The starting design is a nanobody modelled against the catalytic subunit of a bacterial molybdopterin synthase, and it meets the target with all three CDR loops and part of its framework.

Target: MMIRITNEIIPIDAVLASTQDEGAGGHVHFIGTIRQEDAIEGIEYQTYLPLAQKQMESVAKEAKKKWSLKKVSVVHRVGWVPVGDAAVVIAVSGVHRKEAFAACEFMINRIKEIVPIWKEGGVKCCHHH

Starting design: QVQLQESGGGLVQAGGSLRLSCAASGSTLSINGTGWYRQAPGKEREFVAAIIRNGRTYYADSVKGRFTISRDNAKNTVYLQMNSLKPEDTAVYYCAVALRSRPEEEYWGQGTQVTVSS

Here is the predicted structure of the unmutated complex.
Amino acid sequence: MMIRITNEIIPIDAVLASTQDEGAGGHVHFIGTIRQEDAIEGIEYQTYLPLAQKQMESVAKEAKKKWSLKKVSVVHRVGWVPVGDAAVVIAVSGVHRKEAFAACEFMINRIKEIVPIWKEGGVKCCHHH
Amino acid sequence: QVQLQESGGGLVQAGGSLRLSCAASGSTLSINGTGWYRQAPGKEREFVAAIIRNGRTYYADSVKGRFTISRDNAKNTVYLQMNSLKPEDTAVYYCAVALRSRPEEEYWGQGTQVTVSS
């Protein structure tokens, strides 16, 4: 399982591979990217890491238990995330597709509810810092 | 470099109230959030409440409706108002901050004891 908050580019292929399991017949992935809107060039994500890491681990643990998943991984990028880059990647593997779909949707919704990762400011003409 | 000083702990009867304070000094402008955590003897430290830079608050389910976190930016102090206290709230309470410029670094206070008697 890979549960990470990082300021680096998300290694999407590694996240997806981390949930391979010989007993898993259903794999579901969510990739949240920064869309081109108005004049933005990216989004600055901030976090309160002491809580954010713990809450992401809690969401993954709850999802794995509730749907009896094989493996669960989630990586969220923080700092400056340019348009087109992934801000969050979720991978789940279950015995069948139904639980994997349900768990993946649960995870992204729950992360948005309880994980303190937020956008700082509005549209920027900006540099990475 | 941020230094944290907790205060306001003590002994209180069940149903009573206490207000904890976490006063920050040093490089306080870079604080992204402040949280309260507690640890009872023989148990793991658990999250209680947090307030982040934009003012949003977070609470553990076990304290929702009873505890309120707030911030006074002029005093660089975060408060935890604890109402309707129960014996299971007995613990050492710690505050912790994370910095905007160095988000991997956590700064923790020394802790303040809260004891709720029945």

Residues are numbered sequentially along each chain, not by an antibody scheme. Every structure and binding outcome here is a computer prediction, not a measurement.

The nanobody gathers around the target's loop residue Tyr48. The binder's Tyr37 and the backbones of Gly35 and Ala96 hydrogen-bond to it, while Ala50, Ile52 and Ala98 pack against it. To one side, the binder meets the target's helical Pro50 and Leu51, and to the other, its strand residues Gln46, Thr47 and Trp118. Each variant is made from, and compared with, the best design so far: the parent.

The first change is Arg100Ile, in CDR3, where the arginine rests against the target's Gln46. Predicted binding is essentially unchanged, and the parent stays. Isoleucine only grazes Gln46, while the binder's Tyr37 gains packing on the target's Tyr48 and Pro50. The arginine's contact appears dispensable in this setting.

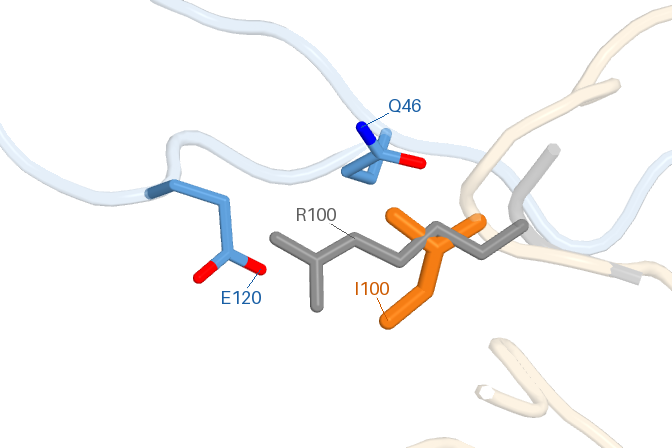
Arg100Ile near the target's Gln46 and Glu120, with the old side chain gray, the new one orange and target residues blue. In every panel, a dashed line is a polar contact in that particular model; some don't hold up in repeat predictions, and the text doesn't count them.

Tyr58Leu replaces a CDR2 ring that lies across the target's Leu51, Ile114 and Pro116. This is predicted to weaken binding sharply. Leucine keeps Leu51 and Pro116 but loses Ile114, which suggests that this hydrophobic patch needs the reach and flat face of a ring.

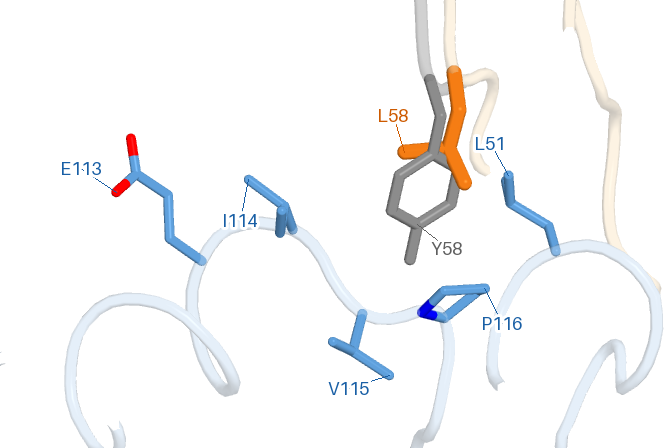
Tyr58Leu beside the target's Leu51, Ile114 and Pro116.

In CDR1, Asn32Pro changes a residue that hydrogen-bonds to the target's Gln46 and Thr47 backbone and touches Trp118. Predicted binding is weaker. Proline still meets Trp118, but it has no polar side chain to bond with the strand. A new hydrogen bond from the binder's Arg53 to Gln46 apparently does not make up the loss.

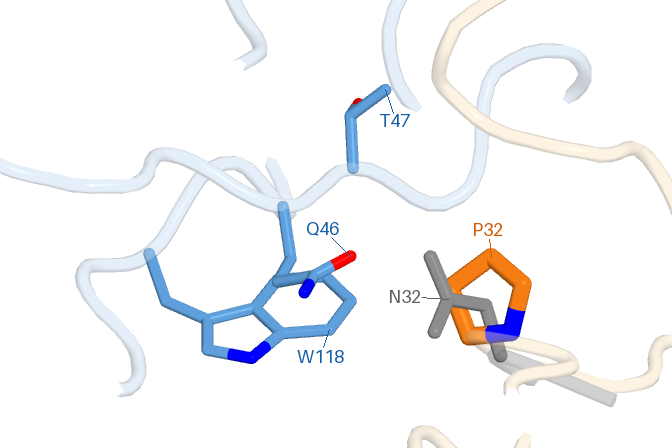
Asn32Pro with the target's Gln46, Thr47 and Trp118.

Tyr58Leu returns alongside Pro103Gly, a change to a CDR3 proline that just brushes the target's Leu49. The pair is predicted to weaken binding, though less than Tyr58Leu alone. Leu58 again misses Ile114, and Gly103 makes no lasting contact. The binder's Glu104 now reaches Leu49, so a more flexible loop may offset some of the damage.

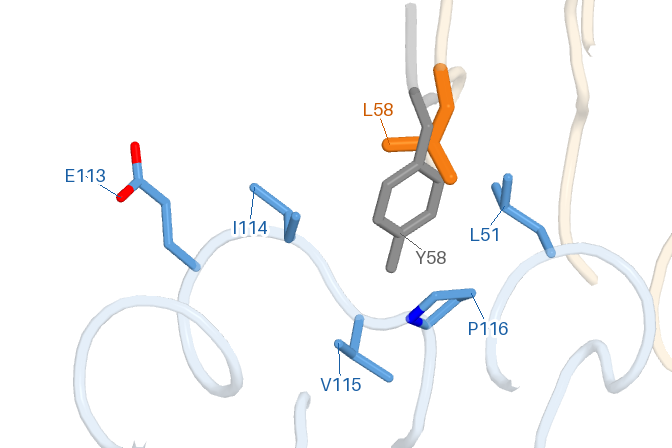
Tyr58Leu in the Pro103Gly variant, near the target's Leu51, Ile114 and Pro116.

Another variant pairs Tyr58Leu with Arg53Ser, in CDR2, where the arginine forms a salt bridge with the target's Glu120. Predicted binding is weaker here too. Ser53 hardly reaches Trp118, and Leu58 holds only Leu51. Still, the drop is smaller than for Tyr58Leu alone, hinting that the salt bridge is not essential.

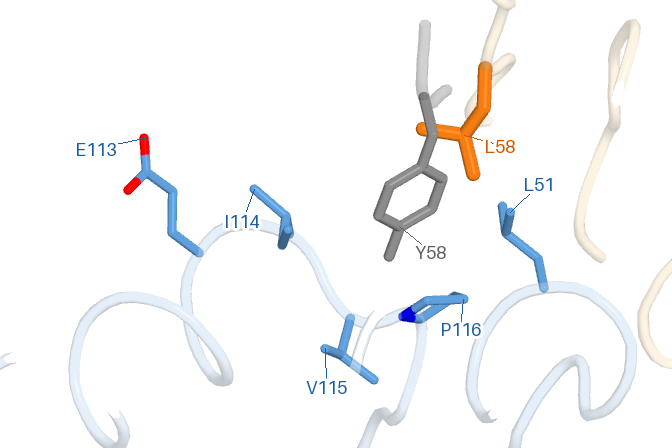
Tyr58Leu in the Arg53Ser variant, near the target's Leu51, Ile114 and Pro116.

Arg53His changes the same salt-bridging residue, together with Glu106Asp, where the CDR3 glutamate lies against the target's Pro50. Predicted binding is stronger, and this variant becomes the parent. His53 packs on Trp118, Asp106 keeps Pro50, and the binder's Tyr37 and Ile52 add packing nearby. Ring against ring may serve better than an exposed charge pair, but neither change is tested alone.

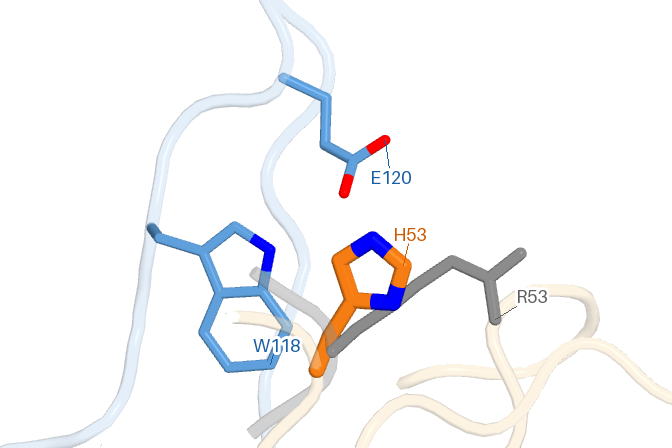
Arg53His in the Glu106Asp variant, with the target's Trp118 and Glu120.

Asn32Gln lengthens the side chain that bonds to the target's Gln46 and Thr47 and nestles against Trp118. Predicted binding is far weaker, with no reliable placement of the nanobody. Glutamine offers the same amide one carbon farther out, so this site probably demands the right length as well as the right chemistry.

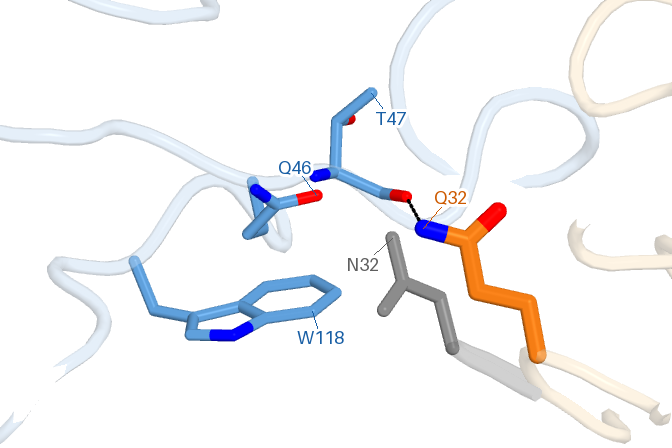
Asn32Gln near the target's Gln46, Thr47 and Trp118.

Pro103Asp alters a proline that, in the current parent, sits against the target's Gln46 and Val78. The change is predicted to weaken binding greatly. Aspartate finds no stable partner, and the binder's Arg100 loses its hold on Gln46. Proline may be shaping the loop here, and a charge is a poor match for valine.

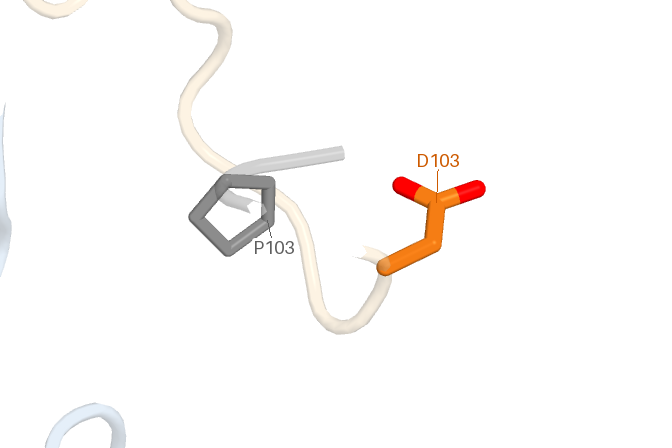
Pro103Asp, with the parent laid onto the variant's pose and no target residue near enough to draw.

Thr34Ser and Gly35Phe change neighbors beside the target's Tyr48, which the threonine skims and the glycine binds through its backbone. Predicted binding is much weaker, and no dependable pose emerges. A phenyl ring could crowd the space Tyr48 occupies, although the serine's share cannot be separated.

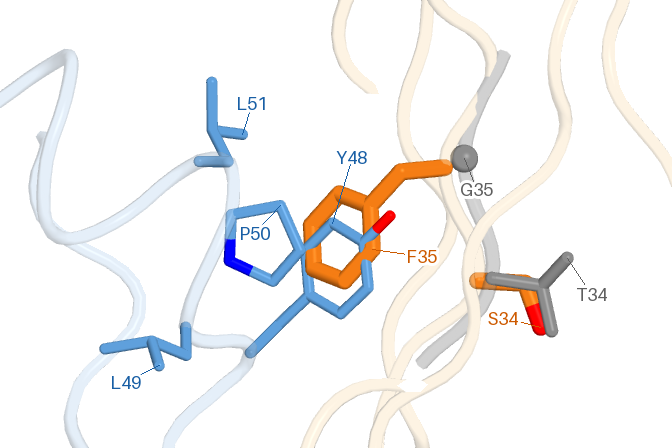
Gly35Phe and Thr34Ser laid onto the parent's pose, by the target's Tyr48, Leu49, Pro50 and Leu51.

Next comes Arg100Asn. In this parent, the arginine packs on the target's Gln46, bonds to it through the backbone, and forms a salt bridge with Glu120. The change is predicted to weaken binding. Asparagine keeps only the backbone bond, seemingly giving up contacts with nothing gained in return.

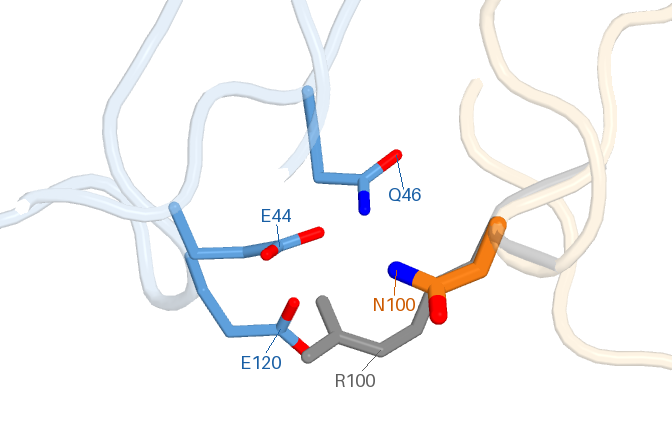
Arg100Asn with the target's Glu44, Gln46 and Glu120.

Leu99Gln and Glu105Pro alter CDR3 residues that only graze the target, at Gln46 and Leu49 respectively. Predicted binding is far weaker, and the complex cannot be placed with confidence. Such light contacts do not explain the loss; a distorted loop is one possibility.

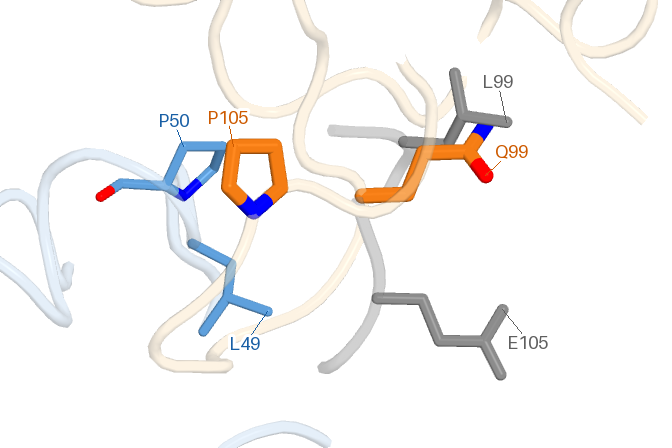
Glu105Pro and Leu99Gln laid onto the parent's pose, near the target's Leu49 and Pro50.

Arg100Gly removes the side chain that reaches the target's Gln46 and Glu120. This is predicted to strengthen binding, and the variant takes over as parent. Glycine itself makes little contact, but the binder's Ser101 now hydrogen-bonds to Gln46 and the Thr47 backbone, and Arg102 meets the target's Asn7. Glycine probably allows a loop shape that isoleucine and asparagine do not, letting its neighbors do the work.

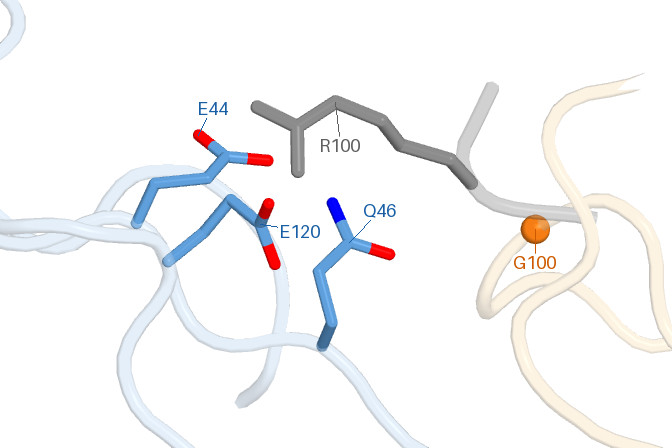
Arg100Gly with the target's Glu44, Gln46 and Glu120.

Thr34Pro, at the edge of the target's Tyr48, comes with Ser101Leu, which replaces the serine bonding to Gln46 and Thr47 and touching Val78. Together they are predicted to weaken binding severely, leaving the pose uncertain. Leucine lacks the hydroxyl for those bonds, and proline may strain the backbone next to Gly35. Either could be responsible.

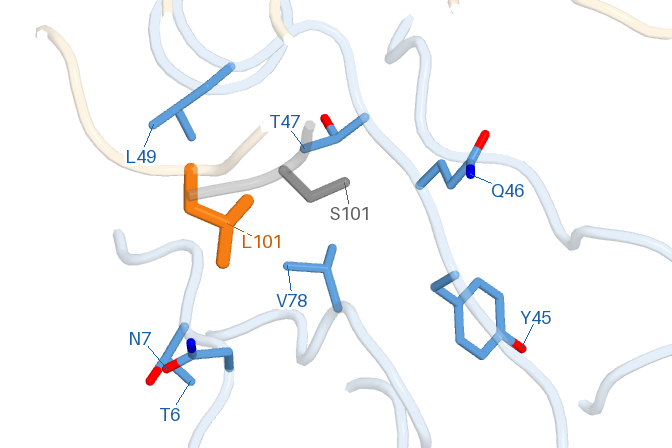
Ser101Leu in the Thr34Pro variant, near the target's Gln46, Thr47 and Val78.

Tyr58Ala trims away the ring, which in this parent covers the target's Leu51 and Pro116. Predicted binding is much weaker, with no convincing pose. As with leucine, the likely problem is that a smaller side chain leaves the hydrophobic patch underfilled.

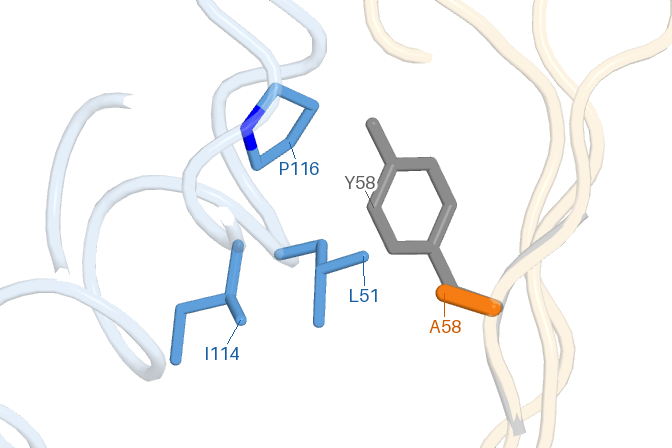
Tyr58Ala laid onto the parent's pose, by the target's Leu51, Ile114 and Pro116.

Val97Gly changes a CDR3 residue that lightly touches the target's Tyr48. Predicted binding holds about level, so the parent is kept. Glycine is just as marginal to Tyr48, suggesting that this side chain adds little to the interface.

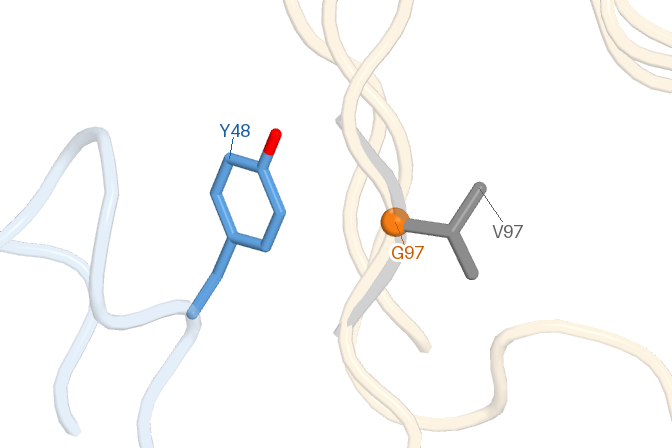
Val97Gly beside the target's Tyr48.

Gly33Asn and His53Lys change a glycine on the fringe of the target's Tyr48 and the histidine resting on Trp118. The combination is predicted to weaken binding substantially. Lys53 forms a salt bridge with Glu120 and Asn33 reaches Trp118, but the binder's Asn32 loses its hold on Gln46, Thr47 and Trp118. Whichever change displaces it, the new contacts seem a poor trade.

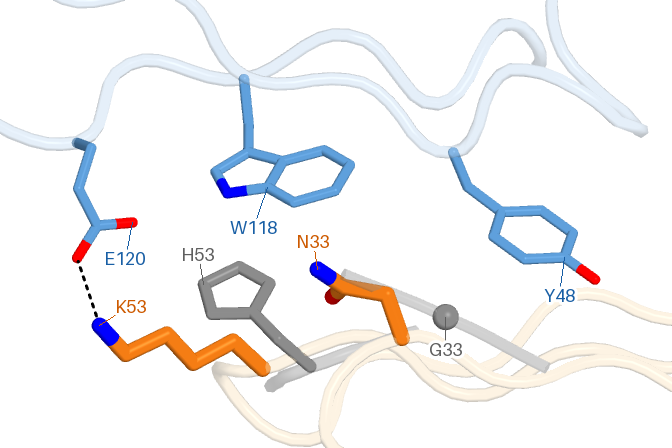
His53Lys and Gly33Asn with the target's Tyr48, Trp118 and Glu120.

Gly35Pro and His53Asn alter the residue whose backbone bonds to the target's Tyr48 and the ring against Trp118. Predicted binding is far weaker, and the nanobody has no well-defined position. Proline lacks a backbone NH and asparagine lacks a ring, so both contacts may suffer.

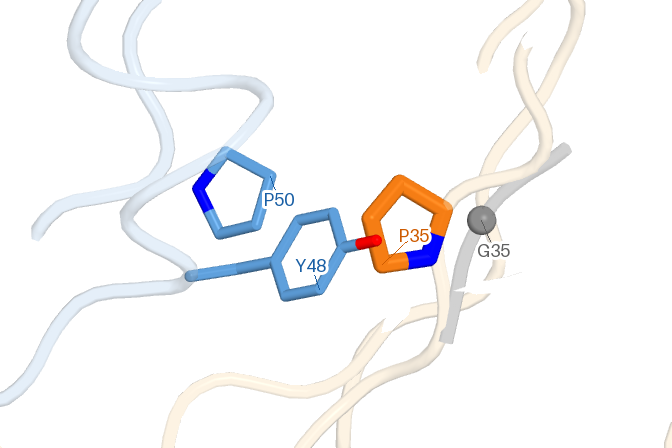
Gly35Pro in the His53Asn variant, laid onto the parent's pose near the target's Tyr48 and Pro50.

Arg56Pro and Tyr58Asn change a CDR2 arginine that hydrogen-bonds to the target's Glu113 backbone and the tyrosine over Leu51 and Pro116. These are predicted to weaken binding markedly, again without a trustworthy pose. A small polar residue at 58 fits the earlier losses there, so the cost of the proline remains unknown.

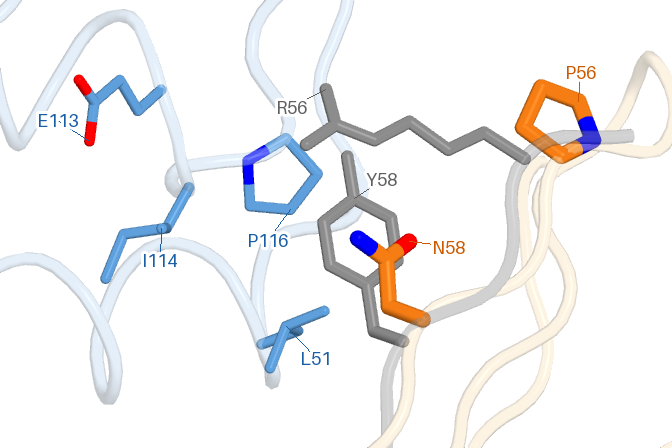
Tyr58Asn and Arg56Pro laid onto the parent's pose, by the target's Leu51, Glu113, Ile114 and Pro116.

The best design overall carries Arg53His, Arg100Gly and Glu106Asp. Its predicted binding is much stronger than the starting design's, though the modelled interface is only moderately confident.

Final design: QVQLQESGGGLVQAGGSLRLSCAASGSTLSINGTGWYRQAPGKEREFVAAIIHNGRTYYADSVKGRFTISRDNAKNTVYLQMNSLKPEDTAVYYCAVALGSRPEEDYWGQGTQVTVSS

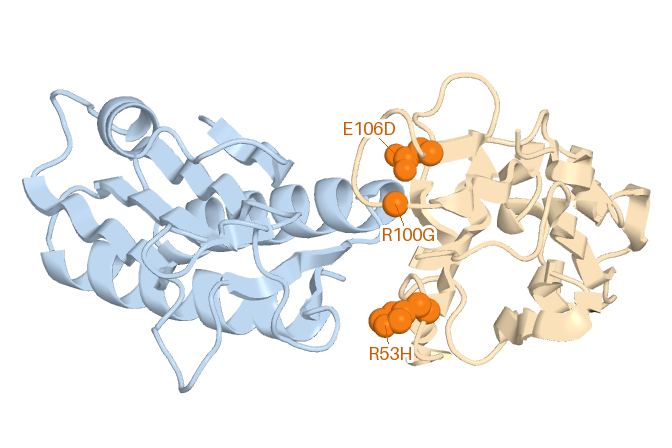
The final complex, with the target pale blue, the binder pale orange and the side chains that differ from the start as orange spheres.

For this target, the predictions favor a binder that wraps Tyr48 closely, with Gly35 and Ala96 offering backbone bonds and Tyr37, Ala50, Ile52 and Ala98 lining the space. The target's Leu51 and Pro116 are best covered by a large aromatic side chain, here Tyr58. Its Gln46 and Thr47 suit short polar partners, Asn32 and Ser101, with glycine at binder position 100 apparently helping the serine into place. Histidine at 53 against the target's Trp118 is favored in combination with Asp106, and the best design does without a salt bridge to Glu120.

The predictions argue against shrinking the binder's Tyr58, lengthening Asn32 or removing its amide, and putting aspartate in place of Pro103. They also suggest avoiding bulk at Gly35 and new prolines in the binding loops, though most of that evidence comes from paired changes.